# Mutating a minibinder against a DNA ligase D phosphoesterase domain

The target is a DNA ligase D 3'-phosphoesterase domain-containing protein.

Target sequence: MPASPLEEYNRKRDFNKTAEPSGTKSPPSANPVFVVQKHLASHLHYDFRLEIDGVLKSWAVPKGPSASPKEKRLAVATEDHPMQYASFEGVIPAGEYGAGKVIVWDRGTFQNLKDGKTLEESYSTGHLVINLQGEKLKGGYSLLRTKMGWLMVKMEDEFARPLSDILNEQPASVISGRLVEEI

Starting binder: MTVLEKTPKEFGFTPEDAKLFDELVDIMFKLLDDAEEAGIDPNDVSDEDEAKFMNAYSQLLKLIRGER

Computed backbone of the complex, before any changes:
């Protein structure tokens, strides 16, 4: 029997100390969501999360997502997160797993663009092709698992911004309007 | 803001952790860039380059998780 998809998430956290939500796998959704969280921790990084099969499949993106098709971004796979985490903002205390400050930098829905494969199959085989409908990130994105880790790449479409520095242009939370430093 | 200015000291993080993070990311991107320049698909890289990448990747994951 495979382990629970959220077993690692729950095991690593003491919910008496962190404000992060505990959780269990959620029912499938007709309108799956994505979230990008900005995390000021040992180093500033971004977490990209996709709702697939009732959990948030998660990657740390050290340089953050890009709106430019000219840039490949490393995406470091991390443990699955519960759906309730999609709106989490706050401080994770010093000494706890993932200590630092977190805001929701972007959020929205997304659609699978890959013909003939489900999101679950695409994740399992290591090639997701999706359309983001975020407040900041829009249009086609590809995530590809390789021997050199996952790569996150903006696709060429009308939402591509080859000269954009969206992370610095739009730094604040889409929920509170605050910067991560202000949390 | 520099990387050091973005790393909140109240959480016990050190400038050495932030520097290591940057160095690991640079190693991984250099390996990706070198493969691209040589026309090598990331899935076709040598065992040696894959091992170097995965060593940096593993260390970076520990920093992101806050593991020591």
């Amino acid at each position: 029997m495979p382990a629970s998809p959220l077993e690692e998430y729950n095991r690593k956290r003491d919910f008496n100390k962190t404000a992060e939500p505990s959780g269990t796998k959620s029912p499938p959704s007709a309108n799956p969501v994505f979230v990008v969280q900005k995390h000021l921790a040992s180093h500033l990084h971004y977490d990209f999360r996709l709702e697939i099969d009732g959990v948030l499949k998660s990657w740390a993106v050290p340089k953050g997502p890009s709106a430019s098709p000219k840039e490949k971004r490393l995406a470091v796979a991390t443990e699955d997160h519960p759906m309730q985490y999609a709106s989490f903002e706050g401080v994770i205390p010093a000494g706890e797993y993932g200590a630092g400050k977190v805001i929701v930098w972007d959020r929205g829905t997304f659609q699978n663009l890959k013909d003939g494969k489900t999101l679950e199959e695409s994740y399992s085989t290591g090639h997701l092709v999706i359309n983001l409908q975020g407040e900041k990130l829009k249009g086609g994105y590809s995530l590809l698992r390789t021997k050199m880790g996952w790569l996150m790449v903006k696709m060429e479409d009308e939402f591509a911004r080859p000269l954009s520095d969206i992370l610095n242009e739009q730094p604040a939370s889409v929920i509170s309007g605050r910067l991560v430093e202000e949390i | 803001m520099t990387v050091l200015e973005k790393t909140p000291k109240e959480f016990g993080f050190t400038p050495e952790d932030a520097k290591l993070f940057d160095e690991l990311v640079d190693i991984m991107f250099k390996l990706l860039d070198d493969a691209e320049e040589a026309g090598i698909d990331p899935n076709d890289v040598s065992d040696e380059d894959e091992a170097k990448f995965m060593n940096a990747y593993s260390q970076l994951l520990k920093l992101i998780r806050g593991e020591r």

All structures and binding effects here are computed, not measured.

## 1. F21L

Binder F21, in helix 2, rests against target H43 and P62. Carrying F21L, the binder is predicted to interact far more weakly than the starting design, which stays the baseline. The mutant has no reliable placement on the target. Leucine may be too small to fill the space the ring occupies.

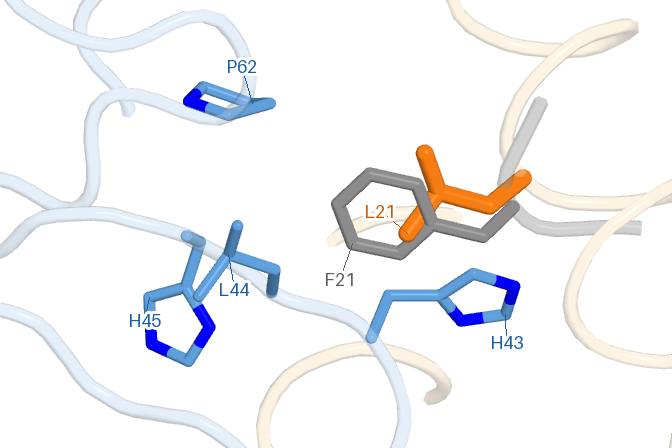
F21L, with the old side chain in gray, the new one in orange, and target H43, H45 and P62 in blue. Each close-up shows one of several predicted models, with close polar atoms joined by dashes; the discussion ignores those that don't recur across predictions.

## 2. P8I

Binder P8, in helix 1, touches target L40. P8I improves predicted affinity and becomes the baseline. The isoleucine only grazes target S42, but binder L4 now reaches target H43, and binder T7 reaches target L40 and A41. Removing proline probably lets the helix settle better.

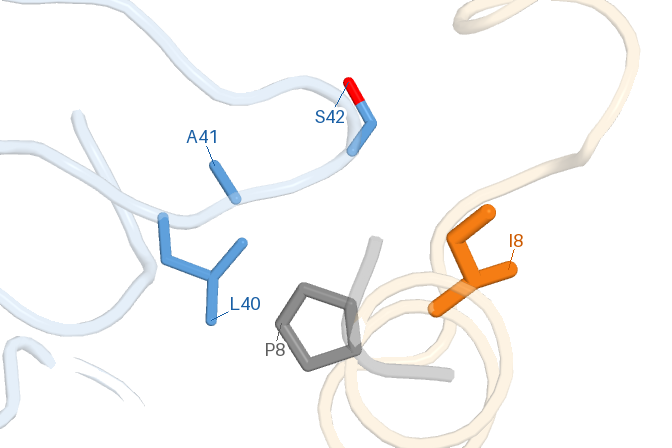
P8I beside target L40, A41 and S42.

## 3. F53I and R65W

In helix 3, binder F53 contacts target M148, while binder R65 pairs with target E8, leans on Y97 and lies near the positive K12. The double change badly hurts modelled binding and is dropped. No dependable bound structure emerges, so contacts cannot tell us which mutation is responsible.

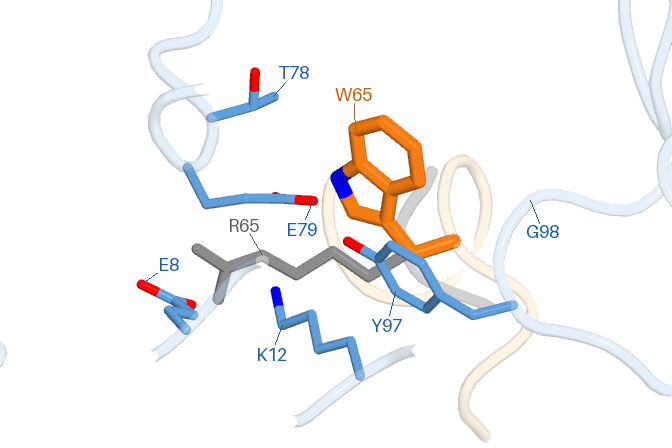
R65W among target E8, K12, E79 and Y97.

## 4. L4E and P42Q

Binder L4, in helix 1, touches target H43, and binder loop residue P42 touches target T146. With both mutations, the computed interaction is much weaker than the baseline's. Glutamine keeps the loop contact, whereas glutamate finds no stable partner. That points toward L4E, although neither mutation is tested alone.

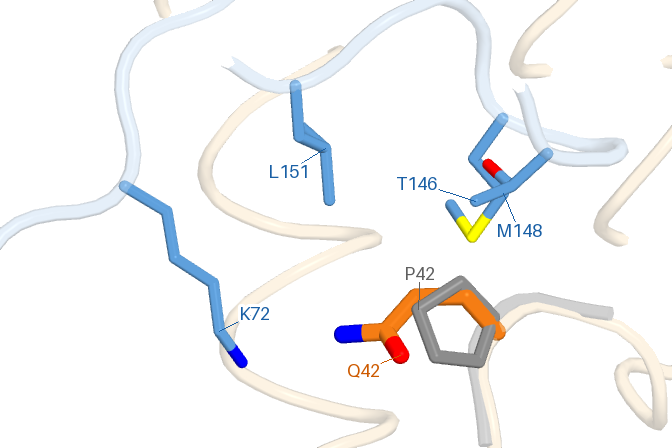
P42Q near target K72, T146, M148 and L151.

## 5. F29L and E50K

Binder F29, in helix 2, lies against target K63, R73 and L74, and binder E50, in helix 3, meets target K147. This pair weakens predicted affinity. The leucine only brushes target K72 and L74, and the new lysine hardly reaches target K147. Turning a negative charge positive beside a target lysine is a plausible cost, though the ring is lost at the same time.

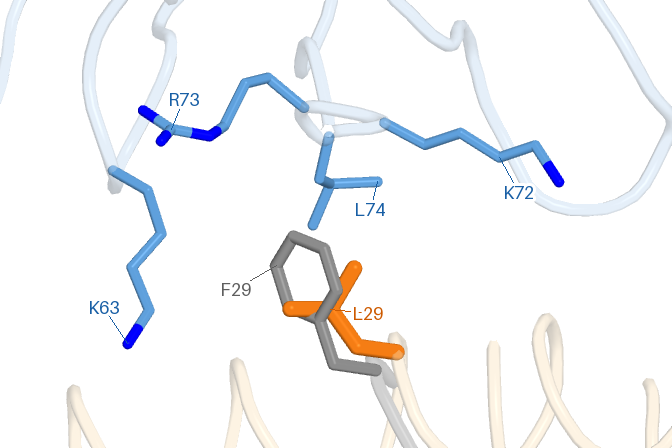
F29L facing target K63, K72, R73 and L74.

## 6. F11T and F13T

Binder F11, in helix 1, nestles among target V91, P93, A94 and A99 through K101. Binder F13, in the following loop, covers target A41, S42 and A99. Changing both to threonine is predicted to hurt binding. Binder T11 retains only target G100, while binder T13 touches target S42 and hydrogen bonds to its backbone. That bond apparently cannot repay the loss of broad aromatic coverage.

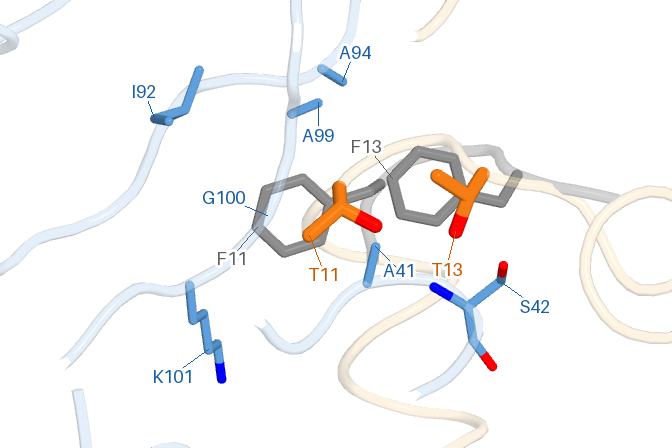
F11T and F13T with target A41, S42, A94, A99 and G100.

## 7. I64V and R65I

Late in helix 3, binder I64 touches target A60, and binder R65 engages target E8 and Y97. Carrying I64V and R65I, the binder is expected to hold the target more weakly than the baseline does. Valine contacts target H45 and A60. The new isoleucine keeps target Y97 and makes a backbone hydrogen bond to G98. Since packing largely survives, the missing salt bridge is a reasonable suspect.

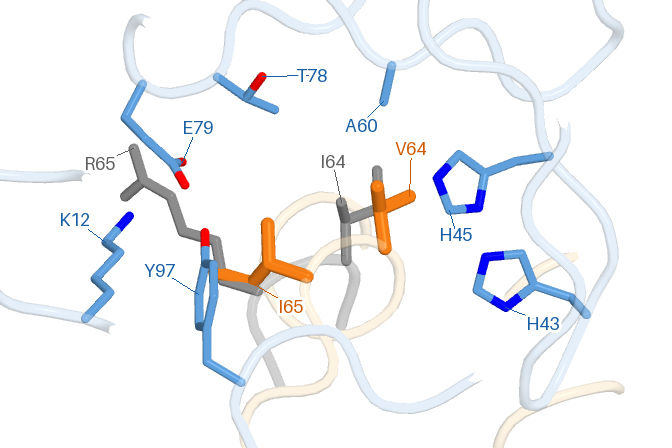
I64V and R65I near target H45, A60, E79 and Y97.

## 8. V3L and F53D

Binder V3, in helix 1, touches target E181, and binder F53 sits against target M148. Together, these mutations sharply reduce predicted affinity, leaving no trustworthy bound arrangement. A charged aspartate against methionine seems more disruptive than a modest enlargement of valine. This fits step 3, although both steps change another residue too.

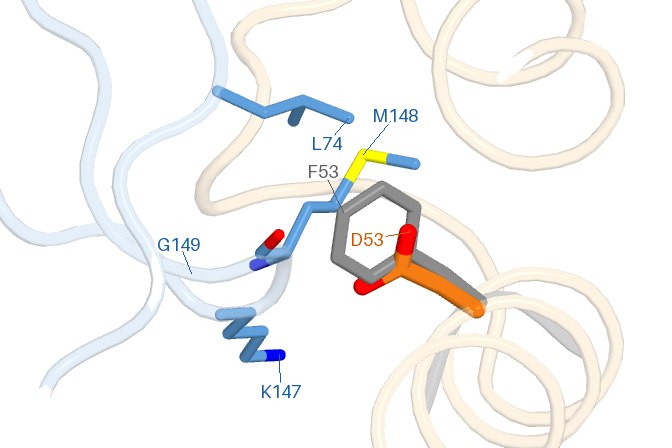
F53D beside target L74, K147, M148 and G149.

## 9. A18Y and V25E

In helix 2, binder A18 just reaches target S42, and binder V25 rests on target P62. The combined change is very damaging to computed binding. Tyrosine contacts target S42 and H43 and bonds to the S42 backbone, while glutamate shifts to target K63. Binder L4 and T7 lose target H43 and A41, respectively. The tyrosine may crowd helix 1, or glutamate may suit the nonpolar proline poorly.

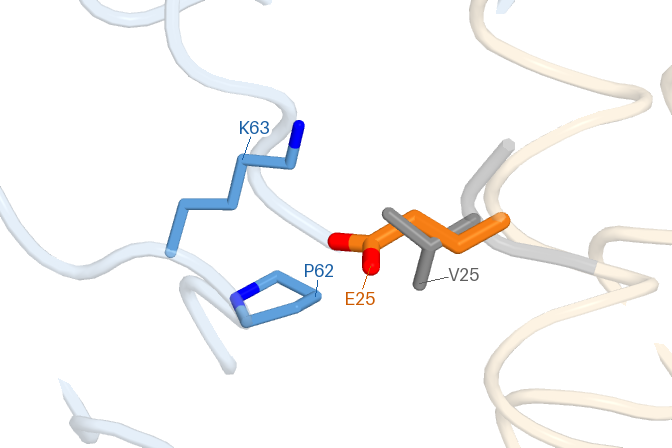
V25E next to target P62 and K63.

## 10. E10W

Binder E10, in helix 1, forms a salt bridge with target K101. With E10W, the predicted interaction is far weaker than the baseline's. Tryptophan makes no lasting contact, and gains along helix 3 do not compensate. As this mutation stands alone, it is good evidence that the position matters, probably through charge pairing.

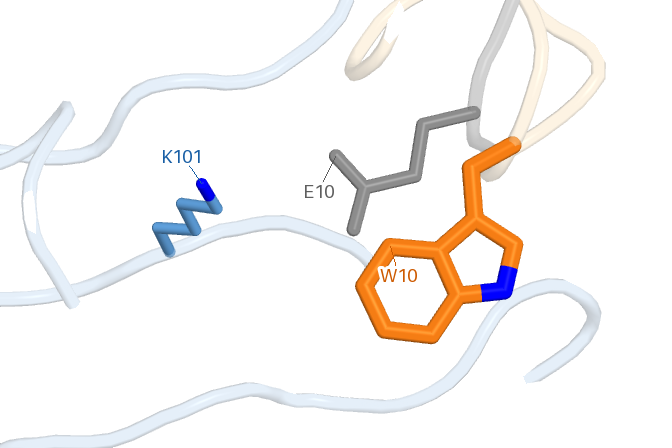
E10W beside target K101.

## 11. F13Y and P42Y

Both sites are in binder loops: F13 covers target A41, S42 and A99, and P42 touches target T146. This pair improves predicted affinity, and both mutations join the baseline.

Binder Y13 keeps the old contacts and adds a hydrogen bond to the backbone of target A99. Binder Y42 spreads across target K72, T146, M148 and L151, while binder L32 trades target L151 for K72. The extra bond, the wider coverage or both could explain the gain.

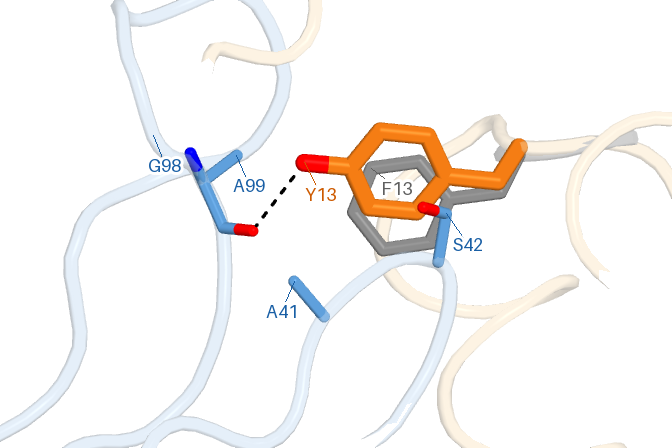
F13Y with target A41, S42, G98 and A99.

## 12. Y42F

This mutation removes the hydroxyl from binder Y42, which spans target K72, T146, M148 and L151. The change is roughly neutral for modelled binding, so tyrosine stays. Phenylalanine reaches the same residues, suggesting that the ring does the work here.

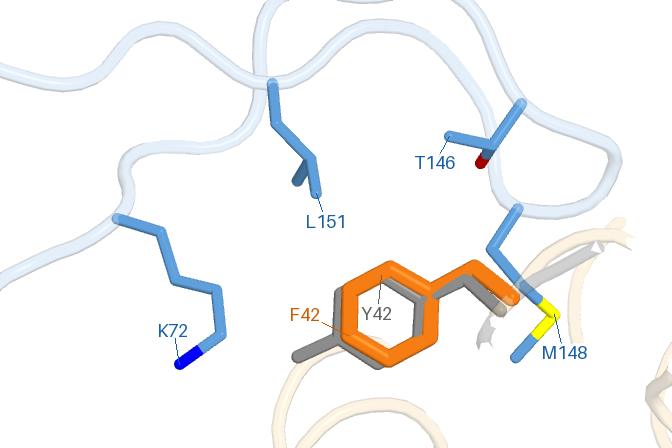
Y42F against target K72, T146, M148 and L151.

## 13. L60V

Binder L60, in helix 3, lightly touches target P62 and V76. Carrying L60V, the binder forms a weaker predicted interaction than the baseline. Valine only skims target V76, and binder D22 loses its packing against target H43. Leucine's extra reach may help seat the neighboring helix, despite its sparse direct contact.

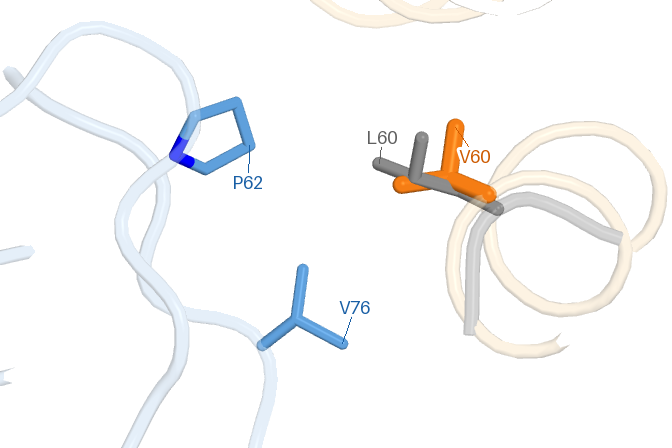
L60V near target P62 and V76.

## 14. N43H and V45E

In the loop before helix 3, binder N43 touches target T146 and hydrogen bonds with K147, while binder V45 lies against target K147 and M148. These mutations greatly weaken predicted affinity. Histidine scarcely meets target K147, glutamate has no consistent partner, and binder Y42 loses target M148. The loop seems to lose its grip, and either mutation could be the cause.

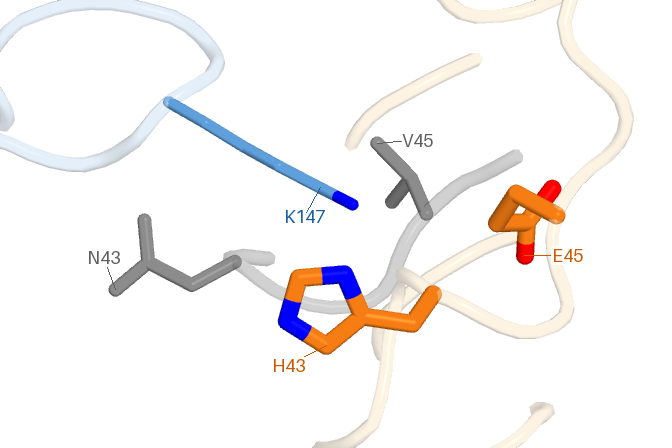
N43H and V45E near target K147, with the old binder overlaid on the new pose.

## 15. F29D and Y57Q

Binder F29 lies against target K63, R73 and L74. Binder Y57, in helix 3, touches target V76 and hydrogen bonds to the backbone of A77. The double change helps predicted binding and is carried forward.

Aspartate forms a salt bridge with target K63, while glutamine keeps target V76 but loses the hydrogen bond. Binder F21, L31 and L60 gain contact with target H45, M148 and P62, respectively. An acid plausibly suits this positive patch better than phenylalanine or the leucine of step 5, but Y57Q may contribute too.

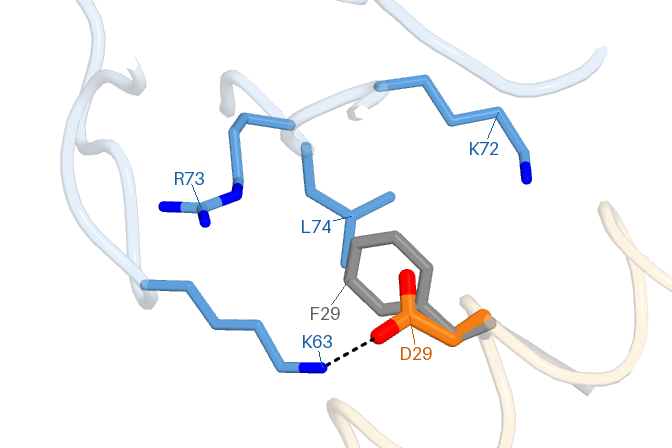
F29D facing target K63, K72, R73 and L74.

## 16. N43E

Binder loop residue N43 touches target T146 and hydrogen bonds to the backbone of K147. With N43E, the computed interaction about matches the baseline's, and asparagine stays. Glutamate preserves both contacts, which histidine does not in step 14, so keeping them may matter more than the exact side chain.

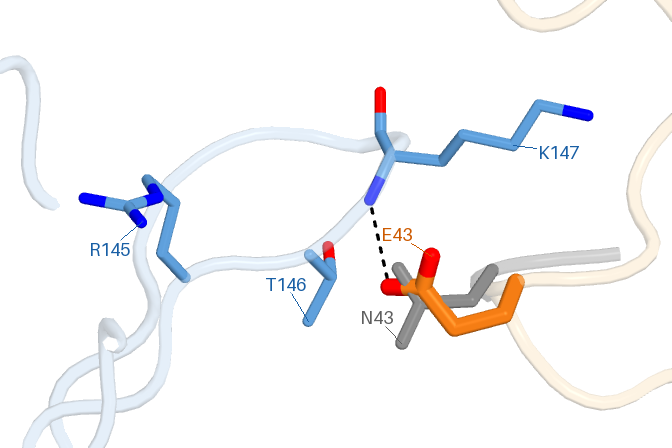
N43E beside target R145, T146 and K147.

## The best design and what this target wants

The best design comes from step 15 and carries P8I, F13Y, F29D, P42Y and Y57Q. It is predicted to bind far better than the starting design, with a confidently modelled interface.

Final binder: MTVLEKTIKEFGYTPEDAKLFDELVDIMDKLLDDAEEAGIDYNDVSDEDEAKFMNAQSQLLKLIRGER

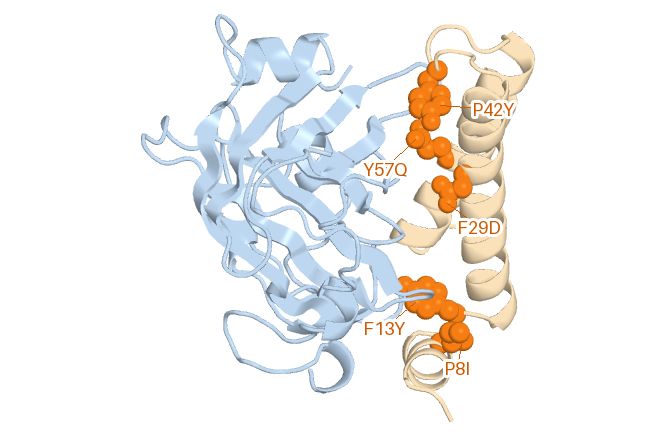
The final complex, with the target in pale blue, the binder in pale orange and the mutated side chains as orange spheres.

The predictions favor aromatic rings on the target's nonpolar patches. The clearest case is binder F21, against target H43, H45 and P62. Paired mutations also support binder F11 near target V91 and P93, binder Y13 at target A99, and binder F53 at target M148. At binder position 42, tyrosine and phenylalanine serve about equally well.

Around those rings, the models favor acids facing lysines: binder E10 with target K101 and, less certainly, binder D29 with target K63. Binder D33 and E36 also pair with target K72, though neither is tested. Elsewhere on the binder, isoleucine is preferred to proline at 8 and leucine to valine at 60, while 43 accepts asparagine or glutamate.

The predictions argue against shrinking binder F21 or L60, or trading the E10 salt bridge for bulk. With the caution due to paired mutations, they also discourage acids at the binder's hydrophobic positions 4, 25, 45 and 53, lysine at 50, and hydrophobic replacements for R65.